# Shaping a minibinder for the Lj965 prophage protein

The starting design is a helical, 94-residue minibinder that sits against the Lj965 prophage protein mainly through its second and third helices.

Target sequence: MSVIDLDKRIKVDNKVEVKLAGKTYKIVFDDNFQKNVAKASVEVMNGLKALDDPNFEDKELAIQKKDVENTFTSVKNAAISALDKLLGNGEGKRLYKYYNYSTDALGAVLNALNDEATKSVEVKEKKRKALKHMSTPSTVSAGVSMRA

Starting design: DDERRRRRRRLLKRFMRYFDKAFKRLGKVSLFDRVLIFIILFRRFRKKNGISREDARFILRVLIYALFMPQFFGEDFFKENADEIFEYVYGRDD

Predicted starting complex, target first:
């Protein structure tokens, strides 16, 4: 008779302190956090609607540039809203100002937080690929073959 | 419609190779500039290859996910879920 000790293989450390932009956040990477990340991805996708115009490809380049500018404003606002939900009310705008009004920086922060949330549950024998977070935290589940 | 599915996968793969080559030459650019360059390259690719409006719309929608979502949610996310992203957009495309 054998005993399998899953307590040695499954480790959860989902309460963390995150130092970010001159402030320390106490974050719990729980199901609610994952839900808010999923909502953020939906809001970013909704911000892309101007680029989903059936006639977009036929527009003059100057008009396409304006559509991209409007889309970035929408994506910026979605990222700010997401950071408010993940880190606290008002924190999205604070981070935007802290990073000199860079939407790219807001994306990097969101990416880093999602990466840390993925790390909060480990299986020592192999790293779990978080492929299923598309079906768990995000509503997007579509395939593009990237295999060589 | 299996022929349409296969055609769209082939077109997407061809454009991704073209796009990757272009960005290796440009080096690091902001997400904003990456999107603008993508649009310019996609316009040239569409004309050169005679891509239908319907297929161009589909490919643009898939690639918008590929441009924006890795910036916010990780590059591995989309590399590892590429087939799922295609099928999601394909099933929602009217």
């Amino acid at each position: 008779m054998s005993v399998i000790d899953l307590d040695k293989r499954i480790k959860v450390d989902n309460k963390v302190e995150v130092k970010l932009a001159g402030k320390t956040y106490k974050i719990v990477f729980d199901d609610n956090f994952q839900k808010n990340v999923a909502k953020a991805s939906v809001e970013v996708m909704n911000g892309l609607k101007a680029l989903d115009d059936p006639n977009f490809e036929d527009k003059e380049l100057a008009i396409q540039k304006k559509d991209v500018e409007n889309t970035f404003t929408s994506v910026k606002n979605a990222a700010i809203s997401a950071l408010d939900k993940l880190l606290g009310n008002g924190e999205g705008k604070r981070l935007y100002k802290y990073y000199n009004y860079s939407t790219d920086a807001l994306g990097a922060v969101l990416n880093a937080l999602n990466d840390e949330a993925t790390k909060s549950v480990e299986v020592k024998e192999k790293k779990r690929k978080a492929l299923k977070h598309m079906s768990t935290p995000s509503t997007v589940s579509a395939g593009v073959s990237m295999r060589a | 419609d299996d022929e349409r599915r296969r055609r769209r996968r082939r077109l997407l793969k061809r454009f991704m190779r073209y796009f990757d080559k272009a960005f290796k030459r440009l080096g690091k650019v902001s997400l904003f500039d990456r999107v603008l360059i993508f649009i310019i390259l996609f316009r040239r690719f569409r004309k050169k290859n005679g891509i239908s409006r319907e297929d161009a719309r589909f490919i643009l929608r898939v690639l918008i996910y590929a441009l924006f979502m890795p910036q916010f949610f990780g590059e591995d996310f989309f590399k590892e879920n590429a087939d799922e992203i295609f099928e999601y957009v394909y099933g929602r495309d009217d």

Binder helix 2 lays nonpolar side chains against target Phe56, Val68 and Phe72. Helix 3 pairs arginines with target Asp52 and Asp58, and sets phenylalanines against target Val37, Leu48 and Val75. All structures and binding changes here are computed, and none has been confirmed by measurement.

Each design mutates the template, meaning the best binder so far. Residues belong to the binder unless marked as the target's.

## Ile39→Arg

Q: Does Ile39→Arg make this binder stickier to the target?

A: No, it is predicted to be far less sticky. Ile39 in helix 2 rests against target Phe56 and Gln64, whereas the arginine design cannot be placed reliably. A long, charged side chain probably suits this partly aromatic patch poorly.

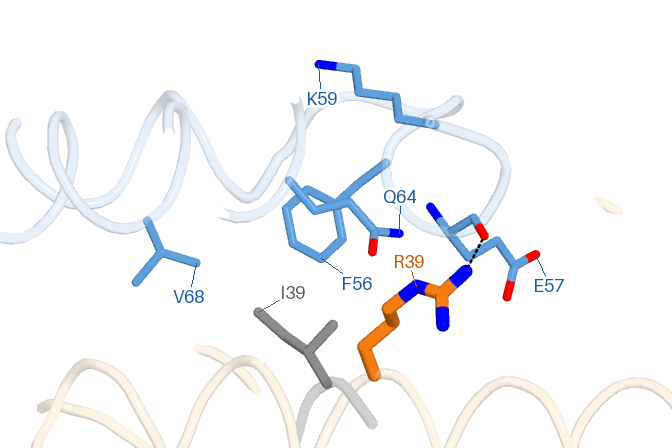
Ile39→Arg, with the old side chain gray, the new one orange, and target residues including Phe56 and Gln64 blue. Only one of the repeated predictions is pictured each time, with dashes for its possible hydrogen bonds; a bond that most other predictions lack is treated as absent in the text.

## Phe77→Ile/Lys79→Glu

Q: Is the effect of Phe77→Ile/Lys79→Glu on affinity positive, negative, or null?

A: Negative, by prediction. Neither helix 4 residue touches the target steadily in the template, and the mutant's placement is uncertain, so contacts do not explain the loss.

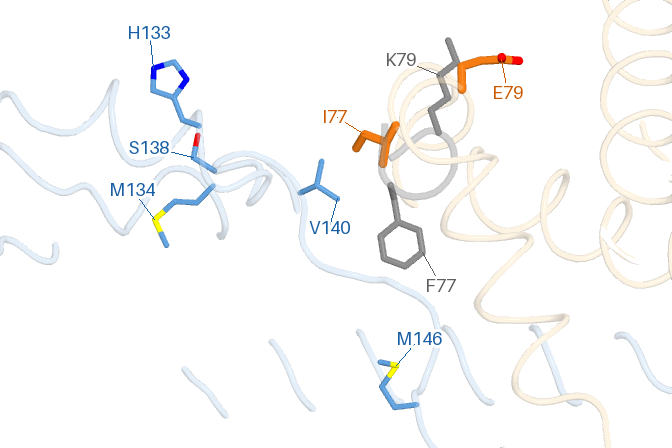
Phe77→Ile/Lys79→Glu with target Met134, Ser138 and Val140.

## Leu36→Met

Q: Would the Leu36→Met design be preferred over the template for engaging the target?

A: Yes, it is predicted to bind far better and becomes the template. Both side chains reach from helix 2 to target Lys65 and Val68, but the binder shifts. Phe32 gains target Lys65 and Met69 gains target Met45, while Gln71 loses a hydrogen bond to target Asp104. Flexible, unbranched methionine may let the helices settle more comfortably.

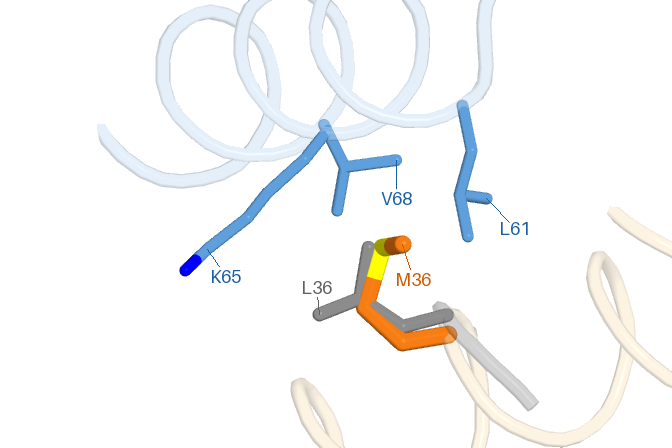
Leu36→Met with target Leu61, Lys65 and Val68.

## Met16→Asn/Pro70→Lys/Gln71→Glu

Q: Does Met16→Asn/Pro70→Lys/Gln71→Glu make the binder–target association less stable?

A: No, the modelled association becomes more stable, and all three mutations join the template. Asn16 in helix 1 meets target Val144, where methionine had no lasting contact. In helix 3, the Glu71 backbone hydrogen-bonds to target Asn111, while Lys70, like proline, only grazes the target. The binder shifts, and Tyr65 hydrogen-bonds to target Asp52. Removing proline may relax the backbone, but no single mutation can take the credit.

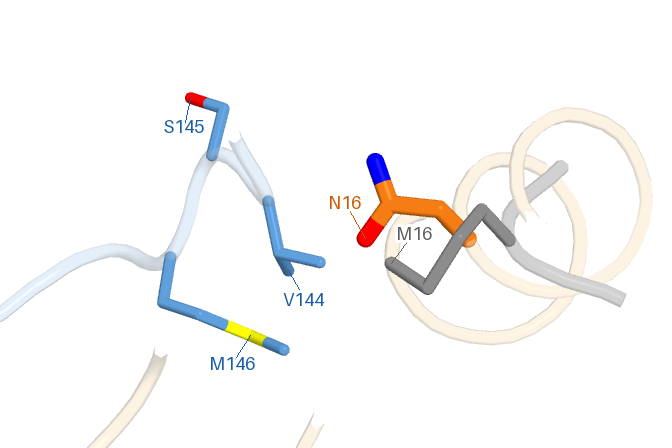
Met16→Asn with target Val144, Ser145 and Met146.

## Asn16→Asp

Q: Does Asn16→Asp raise binding?

A: It doesn't; predicted binding is flat, and Asn16 stays. The binder shifts and aspartate loses touch with target Val144, suggesting that this contact matters little alone.

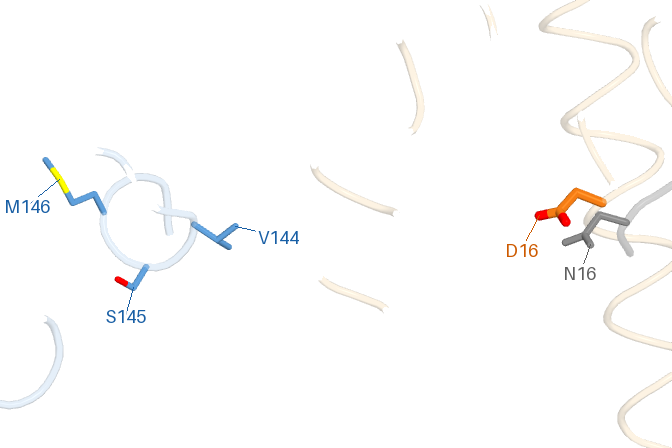
Asn16→Asp with target Val144, Ser145 and Met146.

## Glu71→Gly/Lys79→Leu

Q: Is the binder stickier with Glu71→Gly/Lys79→Leu?

A: No, it is computed to be less sticky. Gly71 loses the backbone hydrogen bond to target Asn111, and Leu79 gives up a faint contact with target Thr139. Glycine may loosen helix 3, although the two effects cannot be separated.

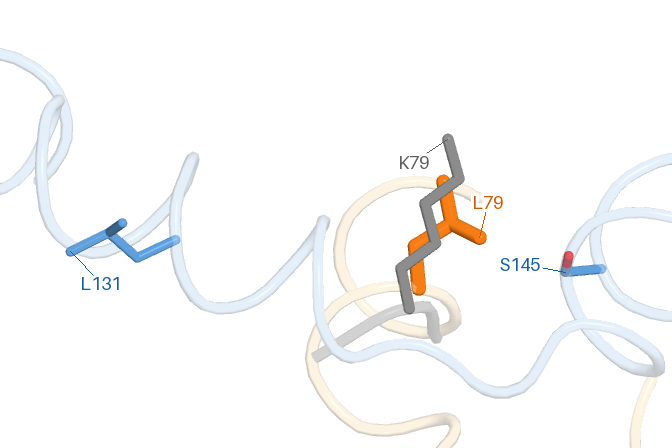
Lys79→Leu with target Leu131 and Ser145.

## Leu63→Phe/Lys70→Val/Asp83→Leu

Q: Is the effect of Leu63→Phe/Lys70→Val/Asp83→Leu on affinity positive, negative, or null?

A: The predicted effect is about null, so the template stands. Position 63 loses its packing against target Val144, and position 83 no longer brushes target Ser138. Gains may offset this: the Val70 backbone hydrogen-bonds to target Asn111, and Arg61 forms a salt bridge with target Glu57 as the binder shifts.

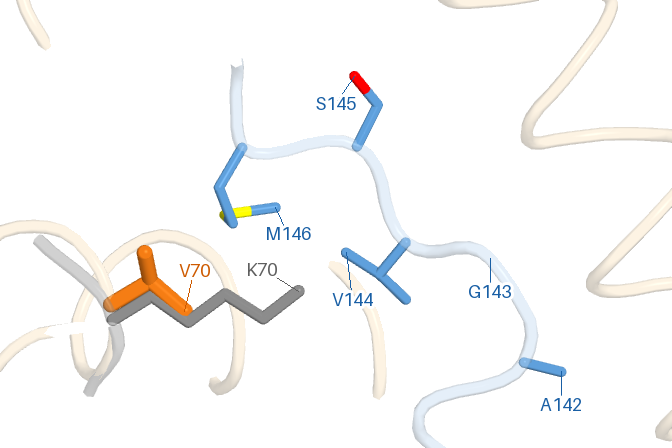
Lys70→Val with target Ala142, Gly143 and Val144.

## Phe19→Leu/Arg57→Leu/Asp83→Asn

Q: Would Phe19→Leu/Arg57→Leu/Asp83→Asn be preferred over the template?

A: No; neither is expected to bind better. Arg57 in helix 3 hydrogen-bonds to the backbone of target Asp52 and leans on target Glu57, whereas leucine only skims that region. Positions 19 and 83 lose marginal contacts. A new salt bridge from Arg46 to target Glu57 may compensate.

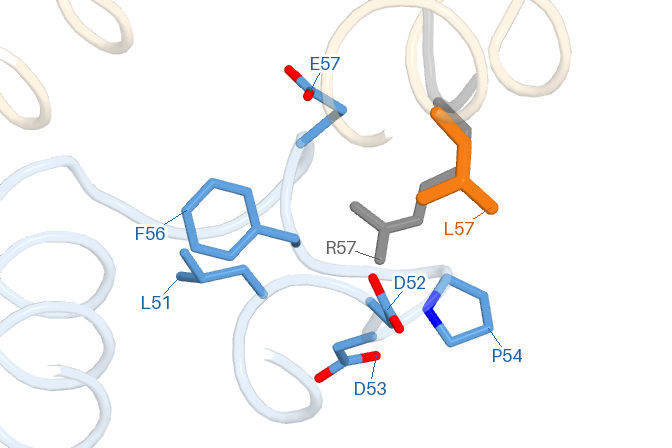
Arg57→Leu with target Asp52, Pro54 and Glu57.

## Ile40→Arg/Leu67→His

Q: Does Ile40→Arg/Leu67→His make the association less stable?

A: Yes, it is predicted to become less stable. Arg40 in helix 2 keeps isoleucine's contact with target Leu61, but His67 in helix 3 loses leucine's contact with target Met146. Both mutations put polar groups where nonpolar side chains met, so either could be responsible.

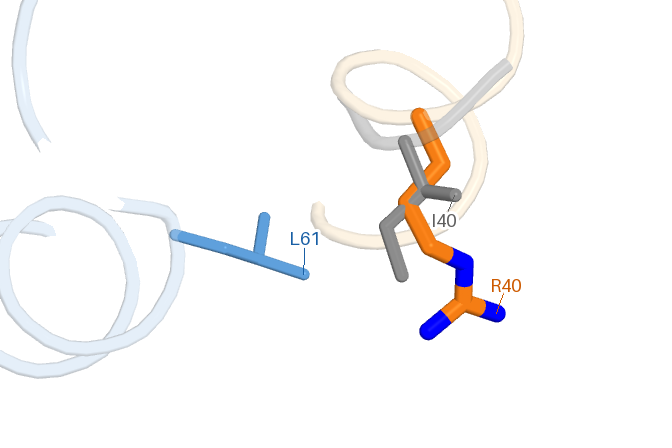
Ile40→Arg with target Leu61.

## Glu71→Phe

Q: Does Glu71→Phe raise binding?

A: It doesn't; computed binding is about level, and Glu71 stays. Phenylalanine adds packing against target Asp104 and Gly107 and keeps the backbone hydrogen bond to target Asn111. The backbone may count for more here than the side chain's charge or bulk.

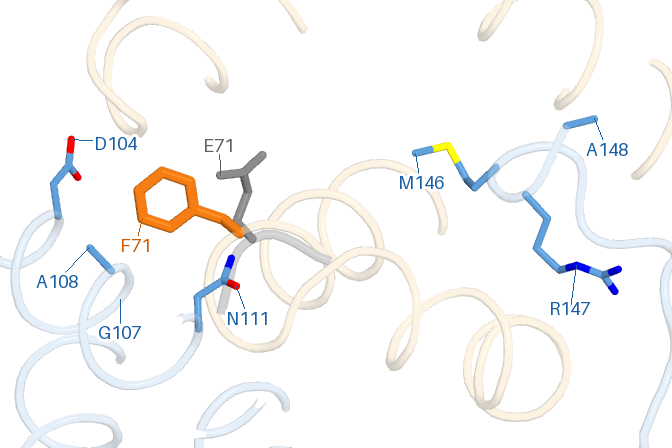
Glu71→Phe with target Asp104, Gly107 and Asn111.

## Lys24→Asp/Arg34→Asp/Phe73→Asn

Q: Does Lys24→Asp/Arg34→Asp/Phe73→Asn make the binder stickier?

A: No, the prediction is a far less sticky binder. Phe73 in helix 3 nestles among target Val37, Ala40, Ser41, Val44 and Leu110; asparagine trades that packing for a hydrogen bond to target Ser41. Acids replace two basic residues that graze target Arg147, the binder shifts, and Glu71 loses its bond to target Asn111. Emptying the nonpolar pocket is a plausible cause, though not isolated here.

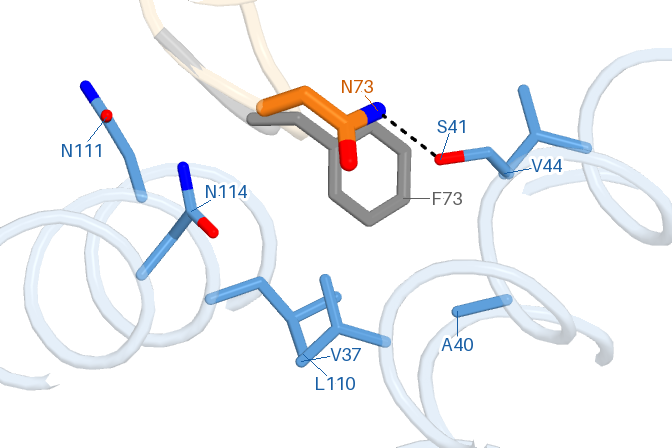
Phe73→Asn with target Val37, Ser41, Val44 and Leu110.

## Asp1→Asn/Arg53→Lys

Q: Is the effect of Asp1→Asn/Arg53→Lys on affinity positive, negative, or null?

A: Essentially null in the prediction, so neither is kept. Lys53 in helix 3 preserves the salt bridge with target Asp58 and adds a hydrogen bond to target Asn55, so either positive side chain seems to serve. Position 1 has no steady contact either way.

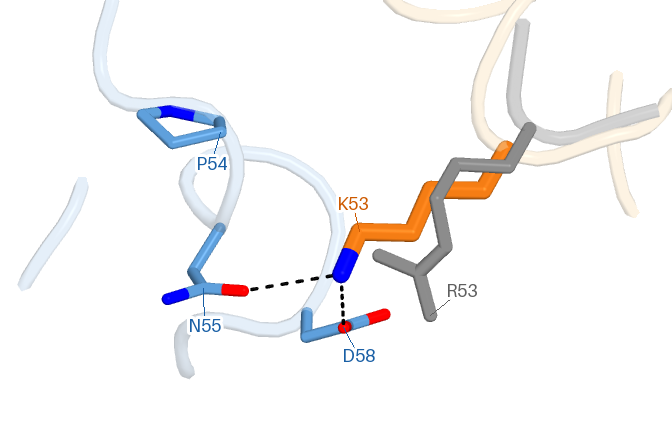
Arg53→Lys with target Pro54, Asn55 and Asp58.

## Arg61→Phe/Lys70→Arg/Phe78→Met

Q: Would Arg61→Phe/Lys70→Arg/Phe78→Met be preferred for engaging the target?

A: No; it is predicted to bind about as well as the template. Phe61 exchanges a salt bridge with target Asp52 for packing against target Leu51 and Asp52. The Arg70 backbone hydrogen-bonds to target Asn111, while position 78 still has no lasting contact. Gains and losses may cancel as the binder shifts.

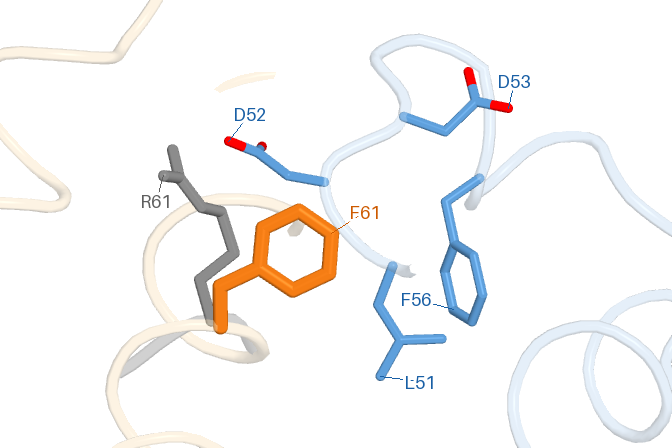
Arg61→Phe with target Leu51, Asp52 and Phe56.

## Met36→Leu

Q: Does Met36→Leu make the association less stable?

A: Yes, the modelled association becomes less stable, so Met36 stays. Both residues touch target Lys65 and Val68, leaving the difference unexplained by contacts, but this reversal agrees with the earlier preference for methionine.

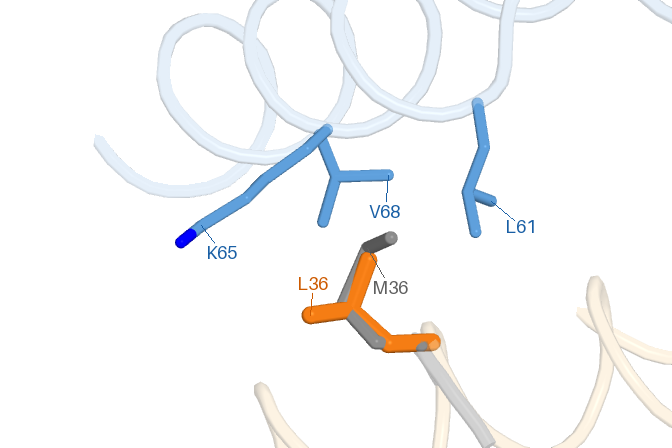
Met36→Leu with target Leu61, Lys65 and Val68.

## Leu12→Ile/Phe23→Ile

Q: Does Leu12→Ile/Phe23→Ile raise binding?

A: It does, by prediction, and this design becomes the template. In helix 1, Ile12 sits against target Gly143, whereas leucine only brushed target Ala142; Ile23 gives up phenylalanine's contact with target Arg147. In helix 4, Ile85 gains target Met45 and Tyr88 gains target Val42, although some contacts elsewhere lapse. Better seating of that helix may explain the gain, which belongs to the pair.

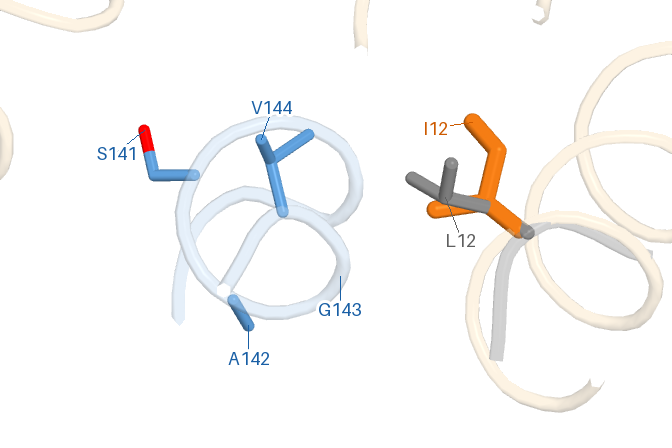
Leu12→Ile with target Ala142, Gly143 and Val144.

## What this target wants from a binder

The best design carries Leu12→Ile/Met16→Asn/Phe23→Ile/Leu36→Met/Pro70→Lys/Gln71→Glu. It is predicted to bind far better than the start, with a confidently modelled interface.

Final design: DDERRRRRRRLIKRFNRYFDKAIKRLGKVSLFDRVMIFIILFRRFRKKNGISREDARFILRVLIYALFMKEFFGEDFFKENADEIFEYVYGRDD

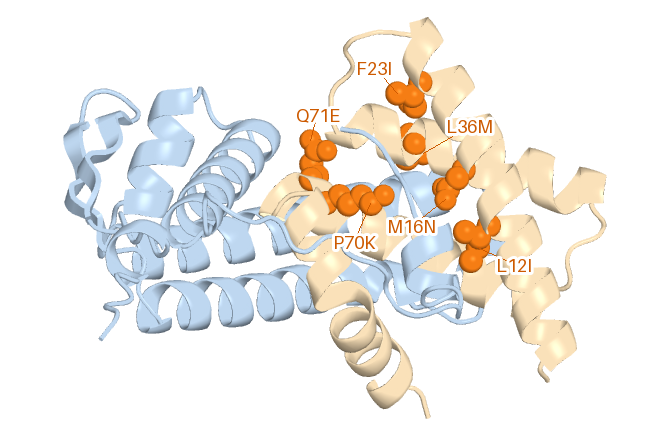
The final complex, with the target pale blue, the binder pale orange, and side chains that differ from the start as orange spheres.

The predictions favor a nonpolar face on helix 2, with Phe32, Val35, Met36 and Ile39 covering target Phe56, Lys65, Val68 and Phe72. Methionine over leucine at position 36 is the clearest single gain. On helix 3, they favor hydrophobic Leu67, Phe68, Phe72 and Phe73, with a backbone able to hydrogen-bond to target Asn111 around position 71. Helices 1 and 4 add packing near target Gly143 and Met45, respectively.

Positive side chains complement target Asp52 and Asp58, but this region appears tolerant: designs with Lys53, Leu57 or Phe61 hold their predicted binding.

The predictions argue most directly against arginine at position 39. On evidence from combined mutations only, they also discourage Gly71, polar replacements at 40, 67 and 73, and the Ile77/Glu79 pair.